# Side-chain requirements of a nanobody against a lipocalin-like domain

The site on this lipocalin-like domain-containing protein from Flavobacteriales posed a problem of mixed chemistry. Its strands and loops interleaved hydrophobic side chains with hydroxyl and charged groups, so a nanobody had to cover nonpolar surface without stranding polar atoms.

Target sequence: MKISATKIKTLQVLLLLTCSLLSLSCDNNQKRTEIKQELLTGSWKDTSPSALHFTLFNDGTARSDNMKTLLYKNWSVKGNQITFTVESIGNGTSSTDKITYIVEKLTDKEMVLRSGESIYKYKKK

Starting nanobody: QVQLQESGGGLVQAGGSLRLSCAAAGRIFNLKFMGWFRQAPGKEREFVGTMNWGNDDTYYADSVKGRFIISRDNAKNTVYLQMNSLKPEDTAVYYCAALVIDRALGEMNFYWGQGTQVTVSS

The two are predicted to dock like this:
Amino acid sequence: MKISATKIKTLQVLLLLTCSLLSLSCDNNQKRTEIKQELLTGSWKDTSPSALHFTLFNDGTARSDNMKTLLYKNWSVKGNQITFTVESIGNGTSSTDKITYIVEKLTDKEMVLRSGESIYKYKKK
Amino acid sequence: QVQLQESGGGLVQAGGSLRLSCAAAGRIFNLKFMGWFRQAPGKEREFVGTMNWGNDDTYYADSVKGRFIISRDNAKNTVYLQMNSLKPEDTAVYYCAALVIDRALGEMNFYWGQGTQVTVSS
Repeated sequence: MKISATKIKTLQVLLLLTCSLLSLSCDNNQKRTEIKQELLTGSWKDTSPSALHFTLFNDGTARSDNMKTLLYKNWSVKGNQITFTVESIGNGTSSTDKITYIVEKLTDKEMVLRSGESIYKYKKK
Repeated sequence: QVQLQESGGGLVQAGGSLRLSCAAAGRIFNLKFMGWFRQAPGKEREFVGTMNWGNDDTYYADSVKGRFIISRDNAKNTVYLQMNSLKPEDTAVYYCAALVIDRALGEMNFYWGQGTQVTVSS
């Protein structure tokens, strides 16, 4: 997985060095991974209708905090997007879905995600 | 593609009860949750409670826990909100919401009803 904060910071440093040595196109072609992984990790209270609370770990895993049958399993970041792997469990069967959100706001206390036409708001516990 | 229709709002004295209902129709094949939000004048819409459609687990905001009860009709895609021991601060427009996963688009979408007014007088 190339989404860890350490790998993102290493890529940012390498891109800056190459731009200073060779060309300006390094930054121009990068949808900046300026989403700070430190802000994402931690526990989030979902204020949207489903109230699907989760904890994000710095190794790219996730944990659902209050739901037994819809489980956030993994997360990754690319550009301004976060993708979750979500497992749905019911009646002895399960399915896995990837849900991709655009990160519209991220602070140390708040996060706003868009999926399609839907907006999800979170507050850090 | 999901339509939600609330009913049951009205005016009630403090300490009284109301029951709201919300029926879902349309493309509801992968319905995951139905629940309730409310919005008082000049305030942000706030979570009230939700029900997991797969197993009937419920979750409530602290401000309503013990007073409000979410239930469903087994034969219909209908969720109810039984509101007991109502207080003037429960006055708000109450919105039904439904959460649907679209696997083809990789999207998690929710849909809103038009809202129903609940007014609690003291």

All structures and binding effects described here were computed, not measured. Residues were numbered sequentially along each chain, rather than by an antibody scheme. Each variant was compared with the parent sequence, the best design up to that point.

## 1. K32N

Binder K32, in CDR1, hydrogen-bonded to target S88. The K32N variant, modelled in complex with the target, was seemingly no different as a binder, and the parent sequence was kept. Asparagine made no persistent contact, suggesting that the original bond contributed little.

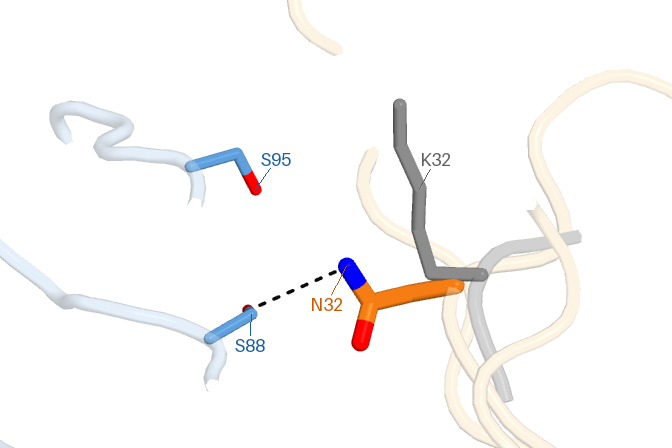
K32N near target S88 and S95, the earlier binder overlaid on the new pose, with the old side chain gray, the new orange and target residues blue. In every panel, a dashed line is a polar contact in that particular model; some don't hold up in repeat predictions, and the text doesn't count them.

## 2. Y59T+G106V

Y59, in CDR2, grazed target N66, while G106, in CDR3, shared a backbone hydrogen bond with target T100. With Y59T+G106V, predicted binding fell, and neither substitution was retained. No reliable pose emerged, leaving the cause unresolved.

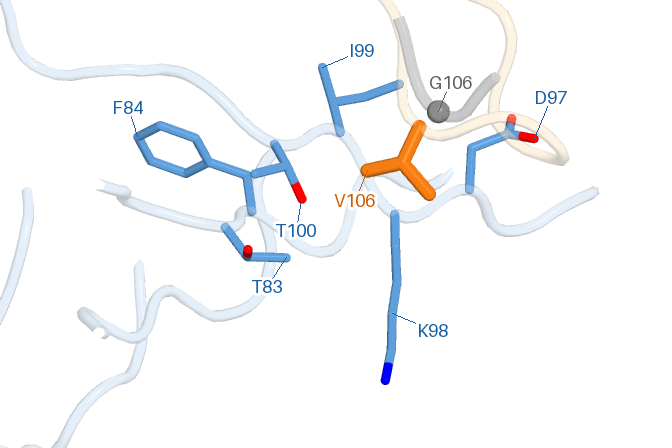
G106V overlaid on the parent pose, near target D97, K98, I99 and T100.

## 3. G106R+E107Q

Next to G106 and its backbone bond to target T100, binder E107 rested against target G116. After G106R+E107Q, the complex was expected to form more readily, and this variant became the parent sequence. R106 kept the backbone bond, hydrogen-bonded further to T100 and lay along target K98, while Q107 stayed against G116. Either arginine's reach or the removal of a negative charge could have helped.

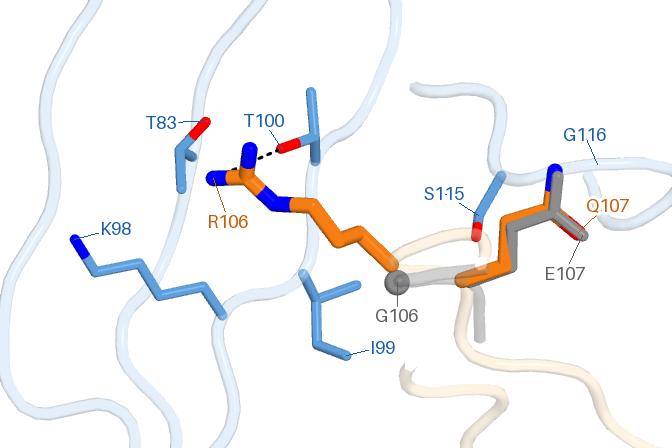
G106R+E107Q with target K98, I99, T100, S115 and G116.

## 4. D57S

CDR2 residue D57 lay against target T69. In terms of predicted binding, D57S was a large improvement, and it was carried forward. Serine sat against target G90 and N91, and binder N55 gained hydrogen bonds to G90, N91 and T93, although binder N52 and Q107 lost their contacts with target I89 and G116, respectively. A small, neutral side chain probably let CDR2 settle against this target loop.

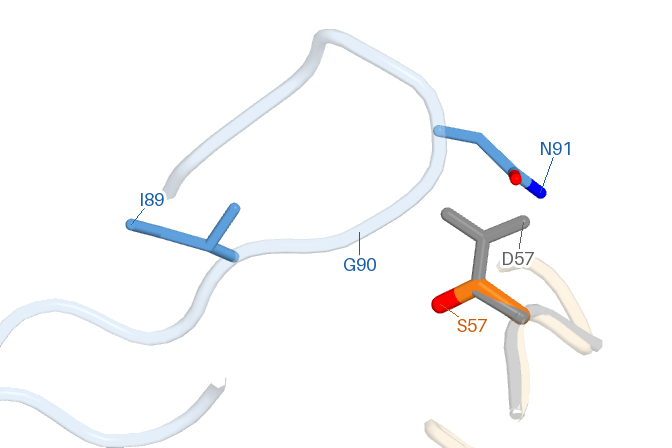
D57S near target I89, G90 and N91, with the earlier binder overlaid on the new pose.

## 5. L99G+F110Y

In CDR3, L99 brushed target L70, and F110 contacted target S50, L52 and Y120. The modelled L99G+F110Y variant appeared a much weaker binder and was discarded. Its pose was uncertain. Glycine might have loosened the loop, or the tyrosine hydroxyl might have been poorly accommodated.

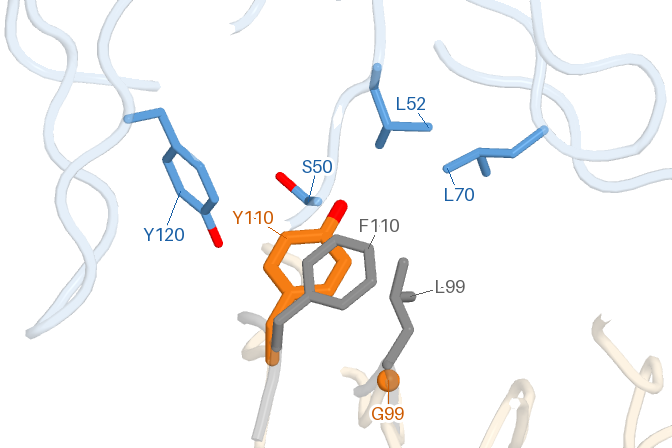
L99G+F110Y overlaid on the parent pose, with target S50, L52, L70 and Y120.

## 6. N52I

Binder N52, in CDR2, lay at the fringe of target I89 and G90. N52I lowered predicted binding and was not kept. Isoleucine remained equally peripheral. Despite gains elsewhere, binder F33 lost contact with target T69 and S88, and binder N55 lost its bond to G90, suggesting that the branched side chain disturbed its neighbours.

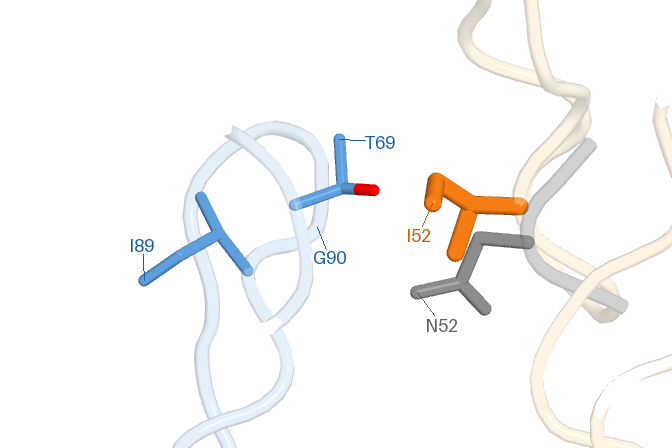
N52I beside target T69, I89 and G90.

## 7. S57T+M108F

S57 adjoined target G90 and N91. M108, in CDR3, touched target L70 and I99 and bonded through its backbone to S115 and Y120. With S57T+M108F, the complex was expected to form less readily, so the parent sequence stood. F108 additionally reached target L52, Y101 and Y120, and T57 bonded to the N91 backbone, while binder N55 lost its bond to N91. Broader hydrophobic contact did not ensure a predicted gain, though neither substitution could be blamed individually.

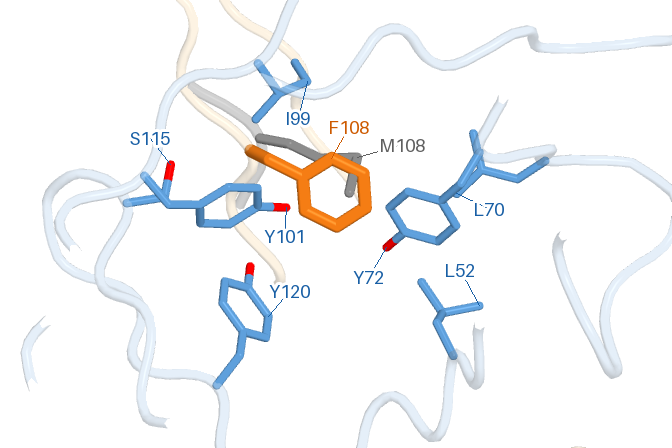
M108F among target L52, L70, Y72, I99, Y101, S115 and Y120.

## 8. T50I

T50, in CDR2, only skimmed target T69. For predicted binding, T50I was a step backward and was rejected. Isoleucine made marginal contact with target M67 and T69, while binder N55 lost its bond to target N91 and binder R106 its packing against T100. The extra bulk may have shifted the interface.

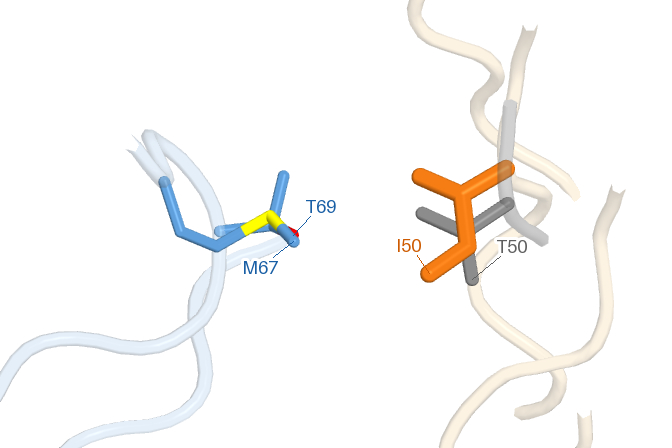
T50I near target M67 and T69.

## 9. F110M

The ring of binder F110 met target S50, L52 and Y120. Modelled with the target, the F110M variant seemed a far weaker binder and was dropped. Methionine retained only the S50 contact, implying that a flexible chain could not replace the flat, nonpolar ring against L52 and Y120.

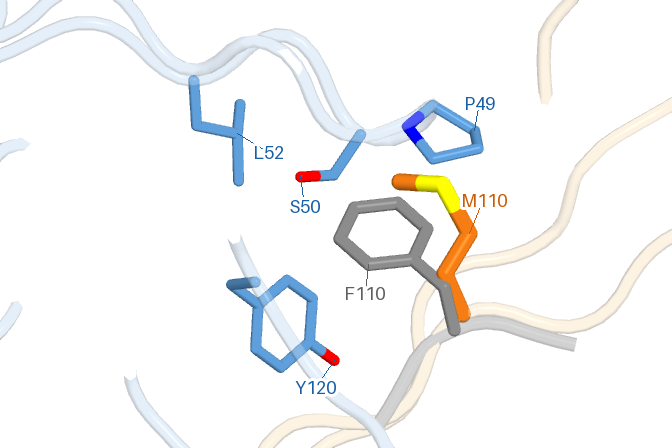
F110M with target P49, S50, L52 and Y120.

## 10. N55D

N55, in CDR2, hydrogen-bonded to target G90, N91 and T93. N55D raised predicted binding and entered the parent sequence. Aspartate rested on G90 and bonded to T93 and the N91 backbone. Binder N52 regained its bond to target I89, and binder N109 gained one to S115, although binder M108 lost its bond to Y120. A carboxylate plausibly made a better acceptor for the loop's backbone amide and hydroxyl groups.

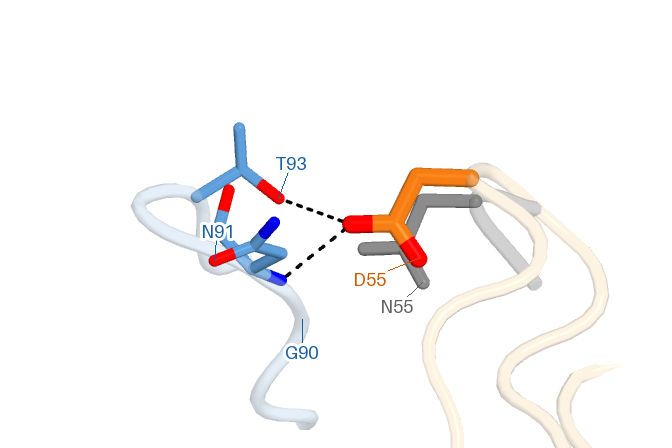
N55D with target G90, N91 and T93.

## 11. I101L

CDR3 residue I101 leaned against target D97. Following I101L, the complex was expected to form far less readily, and isoleucine was retained. Leucine also reached target I99, but binder D55 lost its bond to T93, and binder N109 its bonds to S115 and Y120. The local contacts did not explain the penalty; isoleucine's β-branch may have supported the loop's shape.

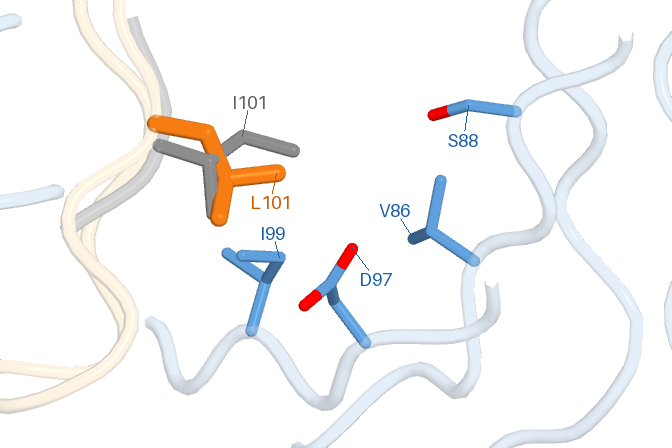
I101L near target V86, S88, D97 and I99.

## 12. N52T+Y59S

Binder N52 bonded to the backbone of target I89, and Y59 now spanned target M67, K68 and T69. N52T+Y59S was a large setback in predicted binding and was abandoned. T52 preserved the bond, but S59 touched only T69, and binder D55 lost its bond to target T93. Removing the aromatic cover was a plausible cause, though it was not isolated.

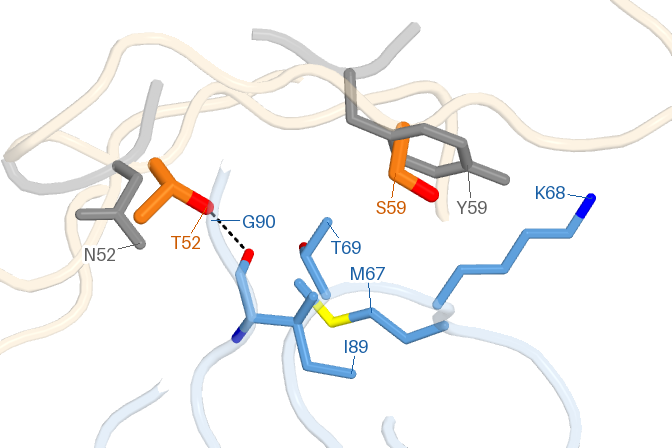
N52T+Y59S with target M67, K68, T69, I89 and G90.

## 13. D55Y+M108L

Binder D55 engaged target G90, N91 and T93, while M108 contacted target L70, Y72, I99 and S115. The D55Y+M108L variant, as modelled, was seemingly a much poorer binder and was set aside. Y55 touched G90 without aspartate's hydrogen bonds, and L108 kept I99 but lost L70 and Y72. Either the polar or the hydrophobic loss could have been responsible.

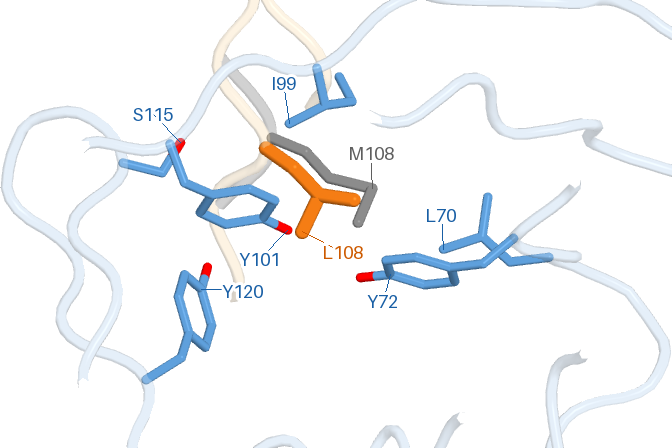
M108L among target L70, Y72, I99, Y101, S115 and Y120.

## 14. T50I in the D55 background

Binder T50 still made only glancing contact with target T69. Here T50I sharply reduced predicted binding, and threonine stayed. Isoleucine pressed against target M67, which binder Y59 no longer touched, and binder D55 and M108 lost bonds to target T93 and S115, respectively. The larger side chain may have displaced more useful contacts.

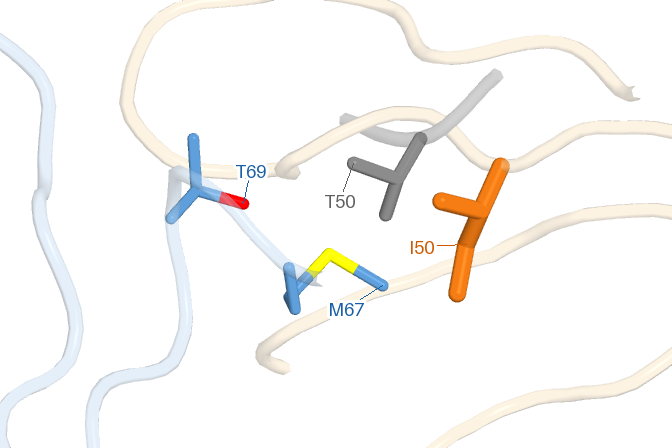
T50I in the D55 background, beside target M67 and T69.

## 15. F33W

F33, in CDR1, lay against target T69 and S88. With F33W, the complex was expected to form much less readily, and the substitution was rejected. Tryptophan contacted target M67 and bonded to the T69 backbone, but left S88. Binder F37, R45 and Y59 lost contact with target S50, P49 and M67, respectively, suggesting that the larger ring unsettled the surrounding fit.

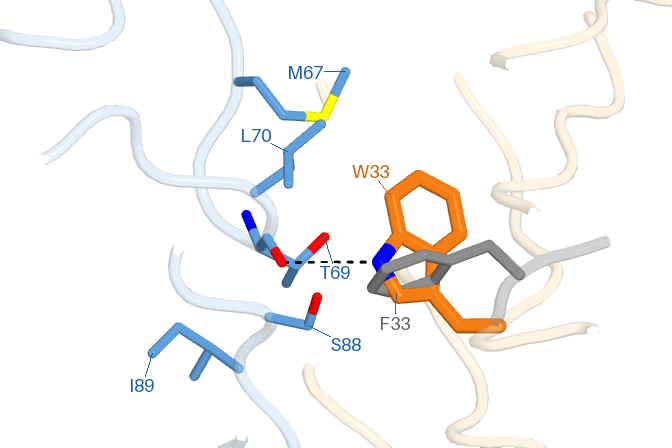
F33W with target M67, T69, L70, S88 and I89.

## The resulting design and what the site favored

The best design combined N55D+D57S+G106R+E107Q. It had a confidently modelled interface and was predicted to bind far better than the starting nanobody.

Final nanobody: QVQLQESGGGLVQAGGSLRLSCAAAGRIFNLKFMGWFRQAPGKEREFVGTMNWGDDSTYYADSVKGRFIISRDNAKNTVYLQMNSLKPEDTAVYYCAALVIDRALRQMNFYWGQGTQVTVSS

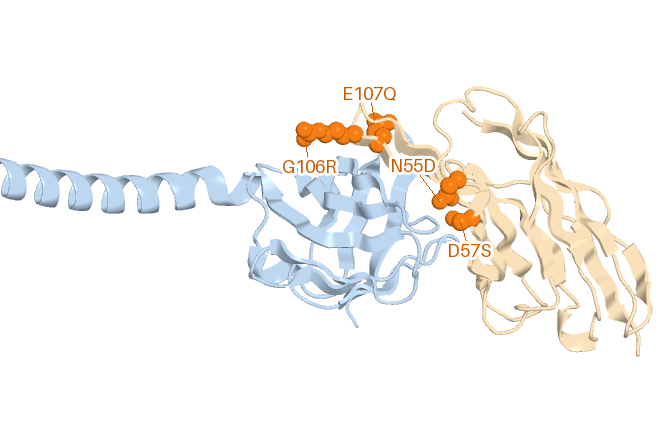
The final complex, with the target pale blue, the binder pale orange and side chains differing from the start as orange spheres.

Against the target loop from G90 to T93, the predictions favored compact polar side chains: serine at binder position 57 and an aspartate acceptor at 55. They also favored R106 together with Q107, retaining the backbone bond to target T100.

Nonpolar contact appeared to depend on shape. The preferred binder residues were F110 against target L52, F33 against T69 and S88, and I101 beside D97. M108 near target L70, Y72 and I99, and Y59 across M67 to T69, also seemed worth keeping, although they were only replaced in paired substitutions. In the final model, binder R103 and K32 formed salt bridges with target D97, and binder N109 bonded to S115, S118 and Y120.

The predictions argued against isoleucine at binder positions 50 and 52, tryptophan at 33, leucine at 101 and methionine at 110. Added hydrophobic contact was repeatedly disfavored when it came at the cost of hydrogen bonds to the target's G90 to T93 loop.